The target is 3-hydroxyacyl-CoA dehydrogenase, NAD binding domain protein, from Strongyloidea.

Target sequence: MVSANSETTIGTVAVIGCGLMGTGITQVCLASGYIVNLCGRSEEKLIKSKEQLRTSLTKSASKKRGDVITEKDKENISEAVNAQMKHLELCTDIQSAVTDADYIIEAVVEKKEVKHKIFLEAQKYCPQ

Starting minibinder sequence: QDYFDSLSPEELLELYFKYMKKMRISDYLREFGEEYEEFTPEEEEDYKESAENQKKQYEKDPEGFLELVKIILKGFFKNFN

All structures here are computed, and the effect of each edit is inferred from a prediction of the interface rather than measured.

## Design 1

In the starting binder, our first template, R24 lies against target M21 and V109 and hydrogen-bonds to the target's V108 backbone, while D46 grazes target K115. What do R24W and D46R do?

They are predicted to boost binding, and this design becomes the template. W24 contacts target M21, E106, V108 and V109, bonding to the E106 backbone, and R46 meets target K111. The broad indole ring probably suits this largely nonpolar patch, though either edit could account for the gain.

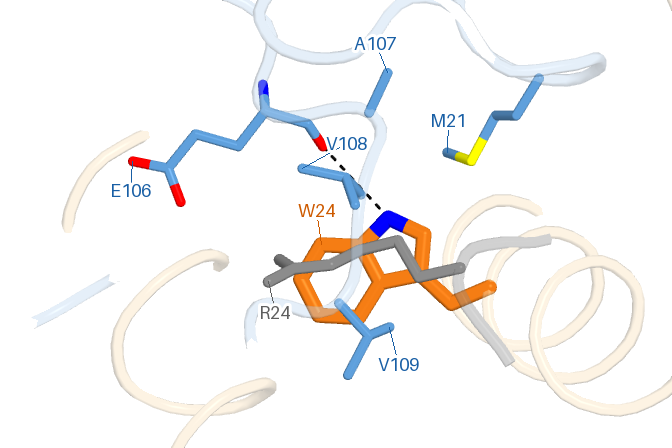
R24W near target M21, E106, A107, V108 and V109, with the old side chain gray, the new one orange and target residues blue. The close-ups each come from a single predicted structure, whose polar contacts are dashed; only those that persist from model to model count as bonds in the text.

## Design 2

Binder Q57 touches target Y103 and I104, hydrogen-bonding to the latter's backbone, and binder F65 also rests on Y103. How do Q57D and F65D fare?

The design is predicted to bind far worse, so the template stays. No reliable bound arrangement emerges. Two short, charged side chains may be poor substitutes for groups that cover a ring and bond to backbone.

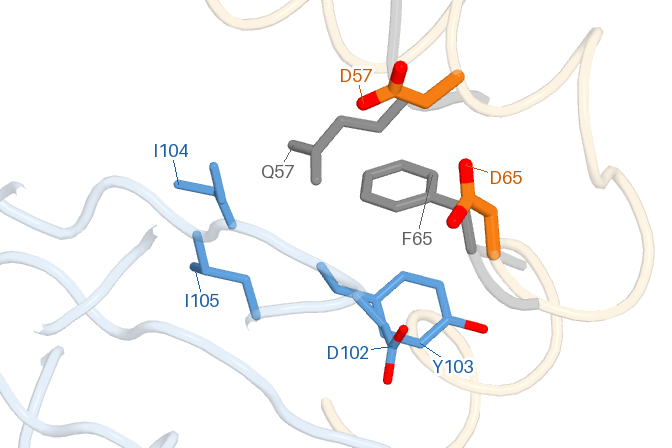
Q57D and F65D with target D102, Y103, I104 and I105.

## Design 3

Binder R30 leans on target L20, while binder F4 and F32 have no stable target contact. What follows from F4Y, R30E and F32N?

This design outperforms the template in silico and replaces it. E30 only brushes target L20. Binder F76 gains target M21, while binder M20 and Y28 lose target I25 and V109, respectively. These contacts do not explain the gain.

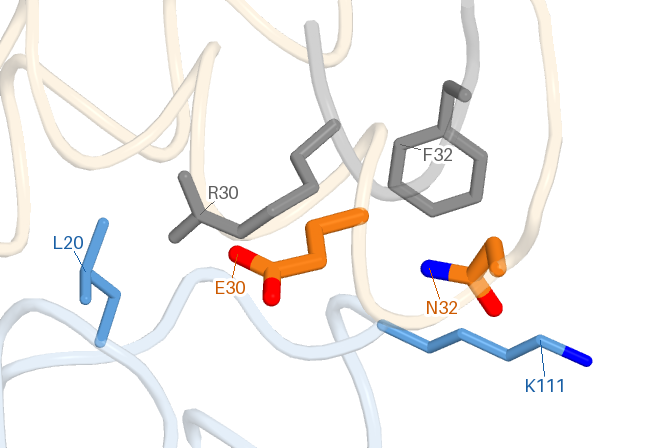
R30E and F32N with target L20 and K111.

## Design 4

Binder W24 covers target M21 and V109 and bonds to the E106 backbone. Binder L68 sits among target V13, Y34, Y103 and I105, and binder E49 has no lasting partner. What about W24Q, E49D and L68M?

Together they are predicted to diminish binding sharply and are discarded. Q24 and M68 keep those partners, Q24 adds target A107, and D49 stays free. However, the binder shifts, and its D61, I71 and F76 lose some packing. Side-chain shape at 24 or 68 may matter more than simply reaching the same neighbours.

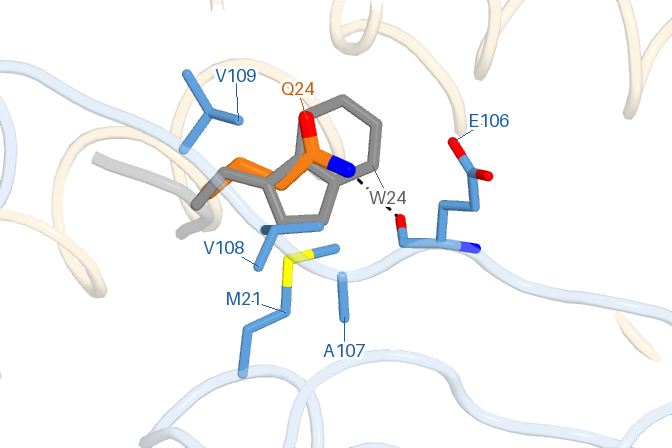
W24Q with target M21, E106, A107, V108 and V109, the old binder overlaid on the new pose.

## Design 5

Binder I71 nestles against target V28, S32 and Y34. Does I71V change anything?

The edit is predicted to be deleterious, and I71 stays. Valine reaches the same residues, but binder F76 loses target M21 and G24 while binder M20 gains target I25. Removing one carbon may subtly alter how the third helix sits.

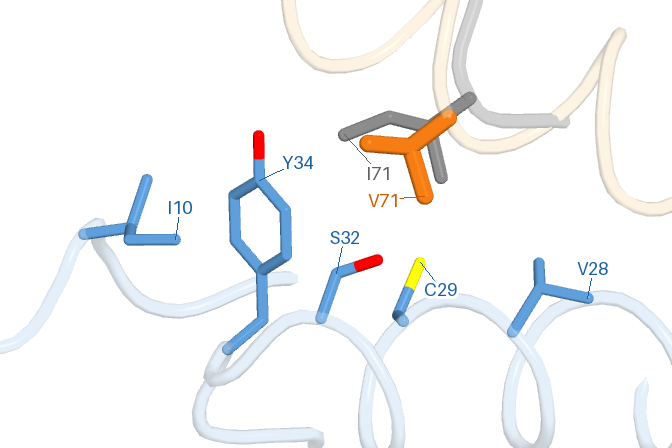
I71V among target I10, V28, C29, S32 and Y34.

## Design 6

Binder G75 skims target V28, and binder E49 makes no consistent contact. How do E49M and G75A compare with the template?

They underperform in silico and are dropped. M49 finds no partner, while A75 presses on target V28 and binder F76 loses target M21. Glycine may allow a close approach that even a methyl group disturbs, although G75A is not tested alone.

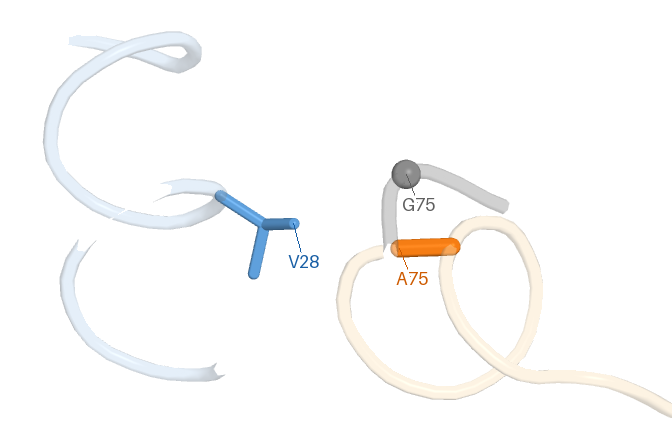
G75A beside target V28.

## Design 7

Binder M20 touches target M21, and binder I71 meets target V28, S32 and Y34. Binder R46 lies along target K112 and K115, its backbone bonding to K115. What do M20L, R46K and I71V yield?

The combination is predicted to be roughly neutral, and the template stands. In a shifted pose, the new leucine keeps target M21, K46 disengages and V71 loses target V28. Since I71V alone underperforms, the other edits may compensate, but the contacts do not show how.

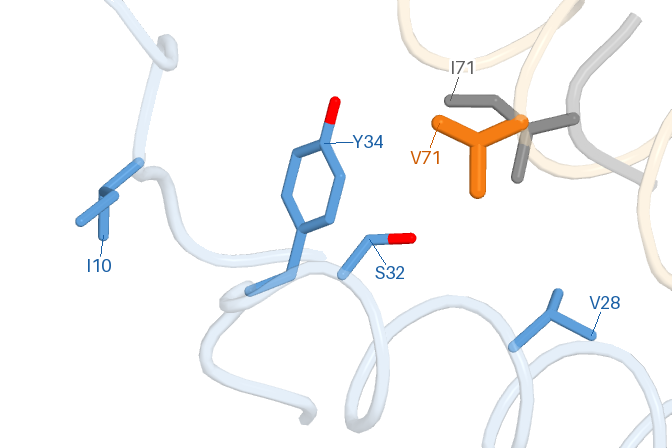
I71V with target I10, V28, S32 and Y34.

## Design 8

Binder M20 and W24 share target M21, with W24 also engaging target V109 and the E106 backbone. Binder S50 hydrogen-bonds to target E106. What happens with M20L, W24R and S50R?

This design is predicted to bind worse and is set aside. The pose moves and R50 forms salt bridges with target E106 and E110. The leucine and R24 keep target M21, and R24 bonds to target backbone but loses V109. New polar contacts may not repay the loss of tryptophan's packing.

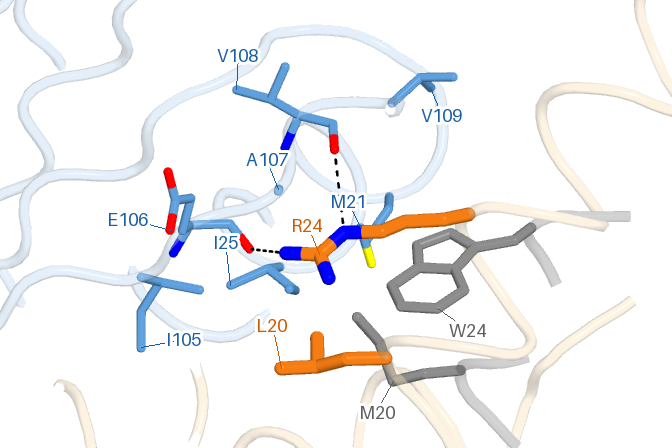
W24R and M20L with target M21, I25 and I105 through V109.

## Design 9

Binder M20 rests on target M21, whereas binder E49 lacks a regular partner. What is the effect of M20I and E49M?

Predicted binding is about the same, so neither is kept. The binder repositions, with I20 only grazing target M21 and I25, and M49 reaching target F119. A looser contact and a new one may cancel.

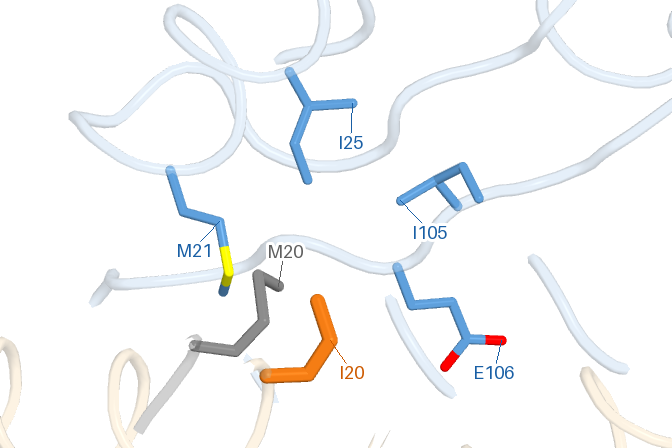
M20I near target M21, I25, I105 and E106.

## Design 10

Binder F65 lies against target Y103, while binder E30 and G75 lightly touch target L20 and V28, respectively. Where do E30V, F65S and G75D lead?

They are predicted to be strongly deleterious and are rejected. V30 and D75 sit more closely against their partners, but S65 scarcely reaches target I10 and Y103. As the pose shifts, binder D61 loses target Y103 and binder L68 loses target I105. Plausible causes are the missing aromatic ring and a charge placed against nonpolar target V28.

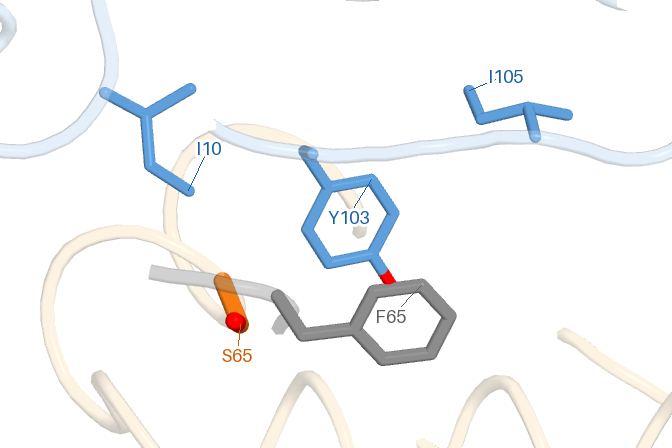
F65S with target I10, Y103 and I105.

## Design 11

Binder F76 spans target M21, G24, I25 and V28. Binder E30 brushes target L20, and binder Y47 brushes target E110. How do E30K, Y47K and F76Y perform?

The design underperforms in silico, leaving the template in place. Both lysines make only glancing contacts, the pose changes, and Y76 loses target V28. A hydroxyl may be unwelcome on this nonpolar surface, though the lysines could also contribute.

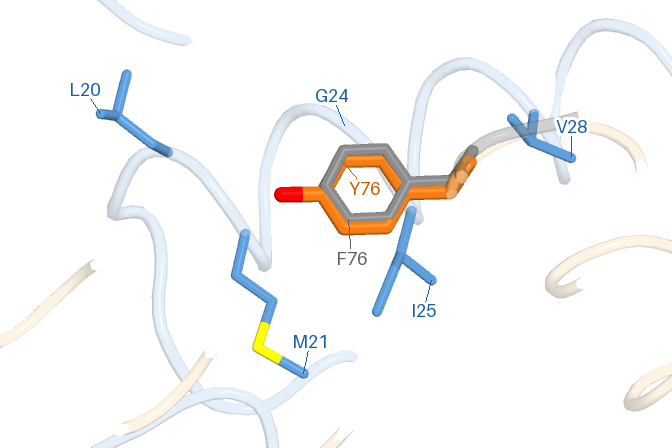
F76Y with target L20, M21, G24, I25 and V28.

## Design 12

Binder F76 covers that same patch, and binder E31 just reaches target K45. What if both are trimmed, with E31A and F76A?

The pair is predicted to be about neutral and is not adopted. A31 has no stable contact and A76 keeps only target I25, while binder R46 gains a salt bridge to target E106. Either that bridge compensates, or the ring contributes less than its contacts suggest.

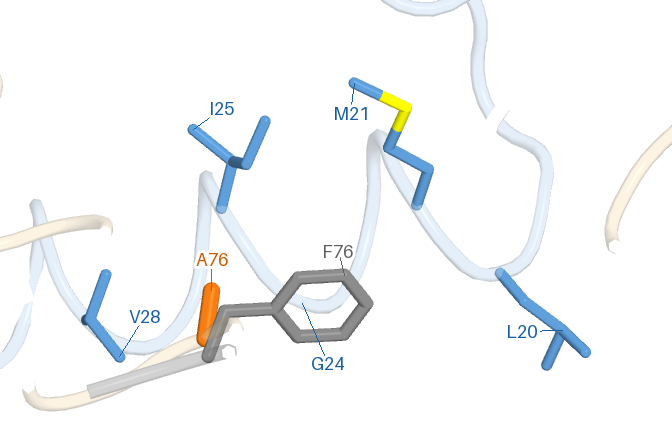
F76A with target L20, M21, G24, I25 and V28.

## Design 13

Binder Y16 makes marginal contact with target I105. What does removing its hydroxyl through Y16F do?

This edit is predicted to be beneficial and joins the template. F16 now settles against target I105, although binder I71 loses target V28. As the only edit, Y16F earns the credit, probably because a fully nonpolar ring better suits the isoleucine.

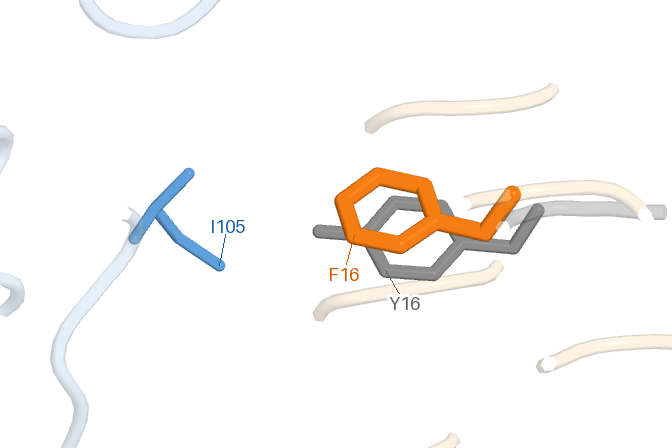
Y16F beside target I105.

## Design 14

Binder Y3, E59 and N79 have no persistent target contacts. Do Y3F, E59K and N79L matter?

They are predicted to diminish binding and are left behind. F3 and K59 remain unengaged. L79 lands on target G24 and V28, while binder F76 loses target M21 and G24, suggesting that the leucine competes for occupied surface.

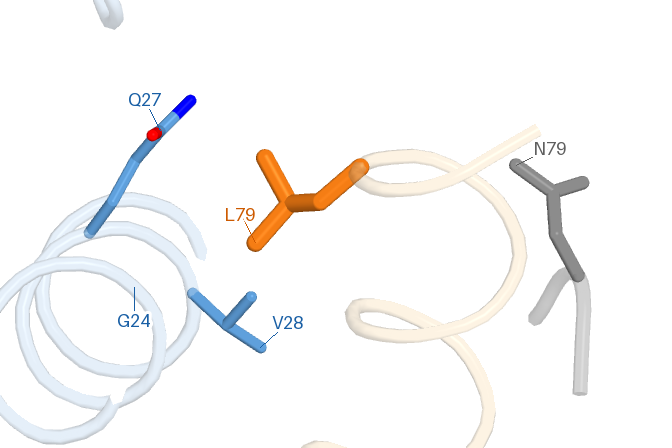
N79L with target G24, Q27 and V28, the old binder overlaid on the new pose.

## Design 15

Binder M23 lies against target L20 and M21, and binder D27 hydrogen-bonds to the backbone of both. What comes of M23V and D27S?

The design is predicted to bind worse, so the template holds. V23 touches target M21 and A107, while S27 bonds to the target's A107 backbone and contacts V108. Binder W24 loses target M21. Aspartate is well suited to accepting bonds from backbone amides, and losing that anchor may unseat the first helix.

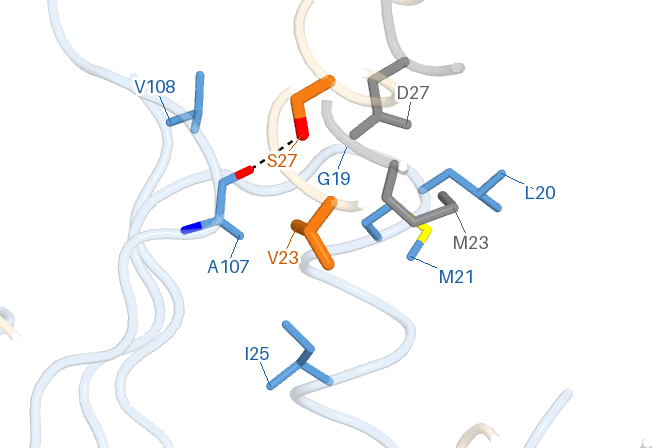
D27S and M23V with target G19, L20, M21, I25, A107 and V108.

## Design 16

Binder A51, in the second helix, has no sustained contact with the target. What does A51V do?

It is predicted to be essentially neutral, and A51 remains. Valine finds no partner either, which probably explains the indifference.

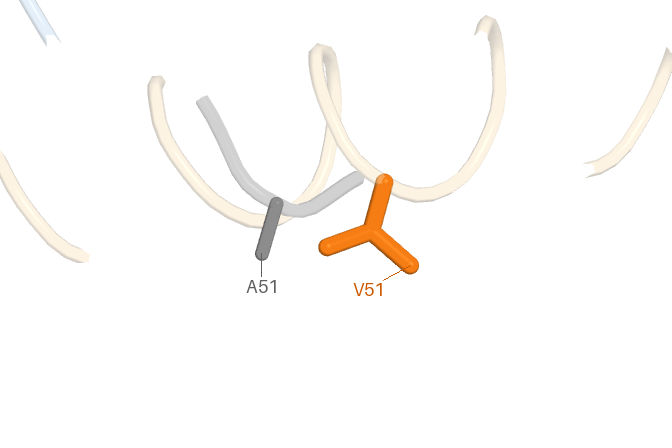
A51V, with no target residue close enough to draw.

## Design 17

Binder K78, in the terminal loop, also lacks a stable target contact. How does the charge reversal K78E fare?

It underperforms in silico and is not retained. E78 stays unengaged, but binder F76 loses target M21 and G24, and binder D27 gains packing against M21. The effect may be indirect, since no contact at 78 explains it.

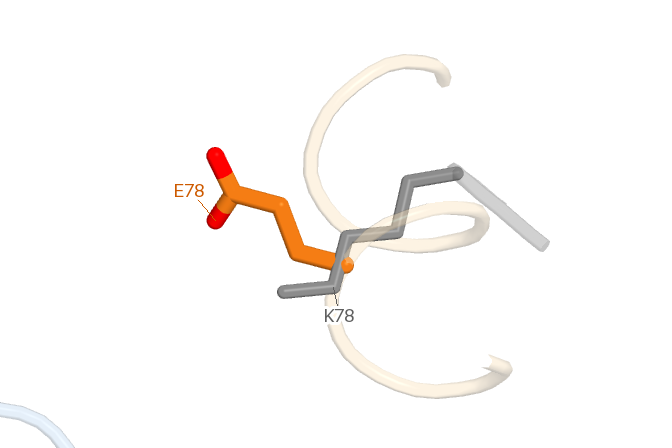
K78E, the old binder overlaid on the new pose, with no target residue close enough to draw.

## Design 18

Binder D27 bonds to the backbone of target L20 and M21, binder Q57 bonds to that of target I104, and binder F65 touches target Y103. What results from D27E, Q57V and F65Y?

These edits are predicted to be deleterious, and the template is unchanged. E27 keeps its backbone bonds and Y65 keeps target Y103. V57 touches target Y103 and I104, but its side chain cannot hydrogen-bond. The pose also shifts, separating binder Q54 from target E106. The lost bonds are a plausible cause, though no edit is isolated.

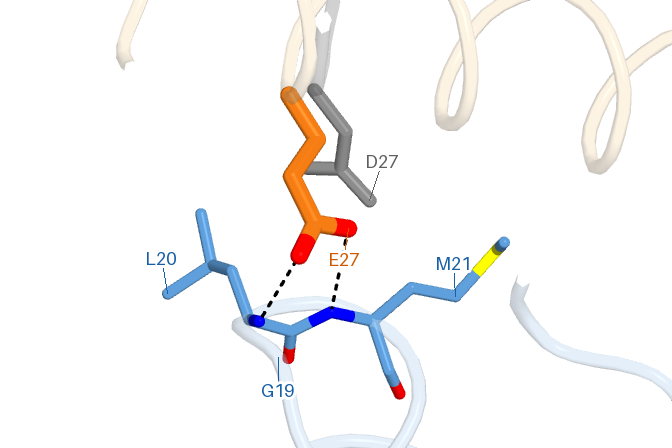
D27E with target G19, L20 and M21, the old binder overlaid on the new pose.

## What the predictions favor

Design 13 is the best overall, carrying F4Y, Y16F, R24W, R30E, F32N and D46R. It is predicted to bind far better than the starting binder, with a confidently modelled interface.

Final sequence: QDYYDSLSPEELLELFFKYMKKMWISDYLEENGEEYEEFTPEEEERYKESAENQKKQYEKDPEGFLELVKIILKGFFKNFN

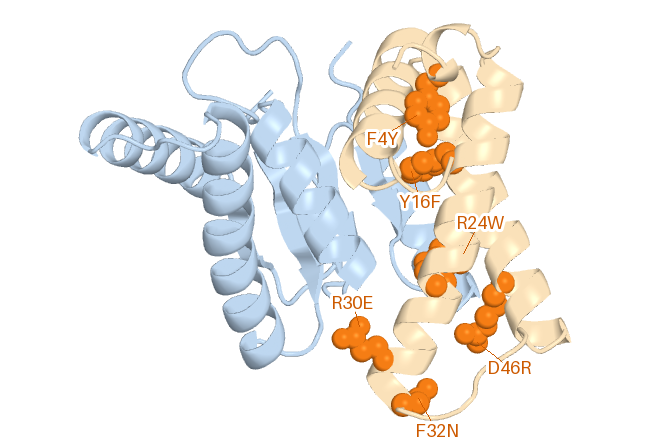
The final complex, with the target pale blue, the binder pale orange and side chains that differ from the start as orange spheres.

The predictions favor nonpolar packing supported by hydrogen bonds to the target's backbone. In the binder's first helix, that means phenylalanine at 16 against target I105, the only gain traced to a single edit. It also appears to mean tryptophan at 24 across target M21 and A107 through V109, nonpolar side chains at 20 and 23 against target M21, and aspartate at 27 bonding to the backbone of target L20 and M21.

The second helix supplies polar groups: binder Q54 and Q57 bond to the backbone of target E106 and I104, and binder S50 also bonds to E106. Beyond it, binder D61 and aromatic F65 hold target Y103, while nonpolar binder L68, I71 and I72 cover the surface around target V13, I25, Y34 and I105. Binder F76 lies over target M21, G24, I25 and V28, though alanine is tolerated there alongside E31A.

The predictions disfavor I71V or K78E alone. Less certainly, because the edits come in groups, they disfavor polar replacements for binder W24, serine at 27, shorter side chains at 57, small polar ones at 65, growth beyond glycine at 75, tyrosine at 76 and leucine at 79. An added contact is no guarantee of better predicted binding, especially when it disturbs existing packing.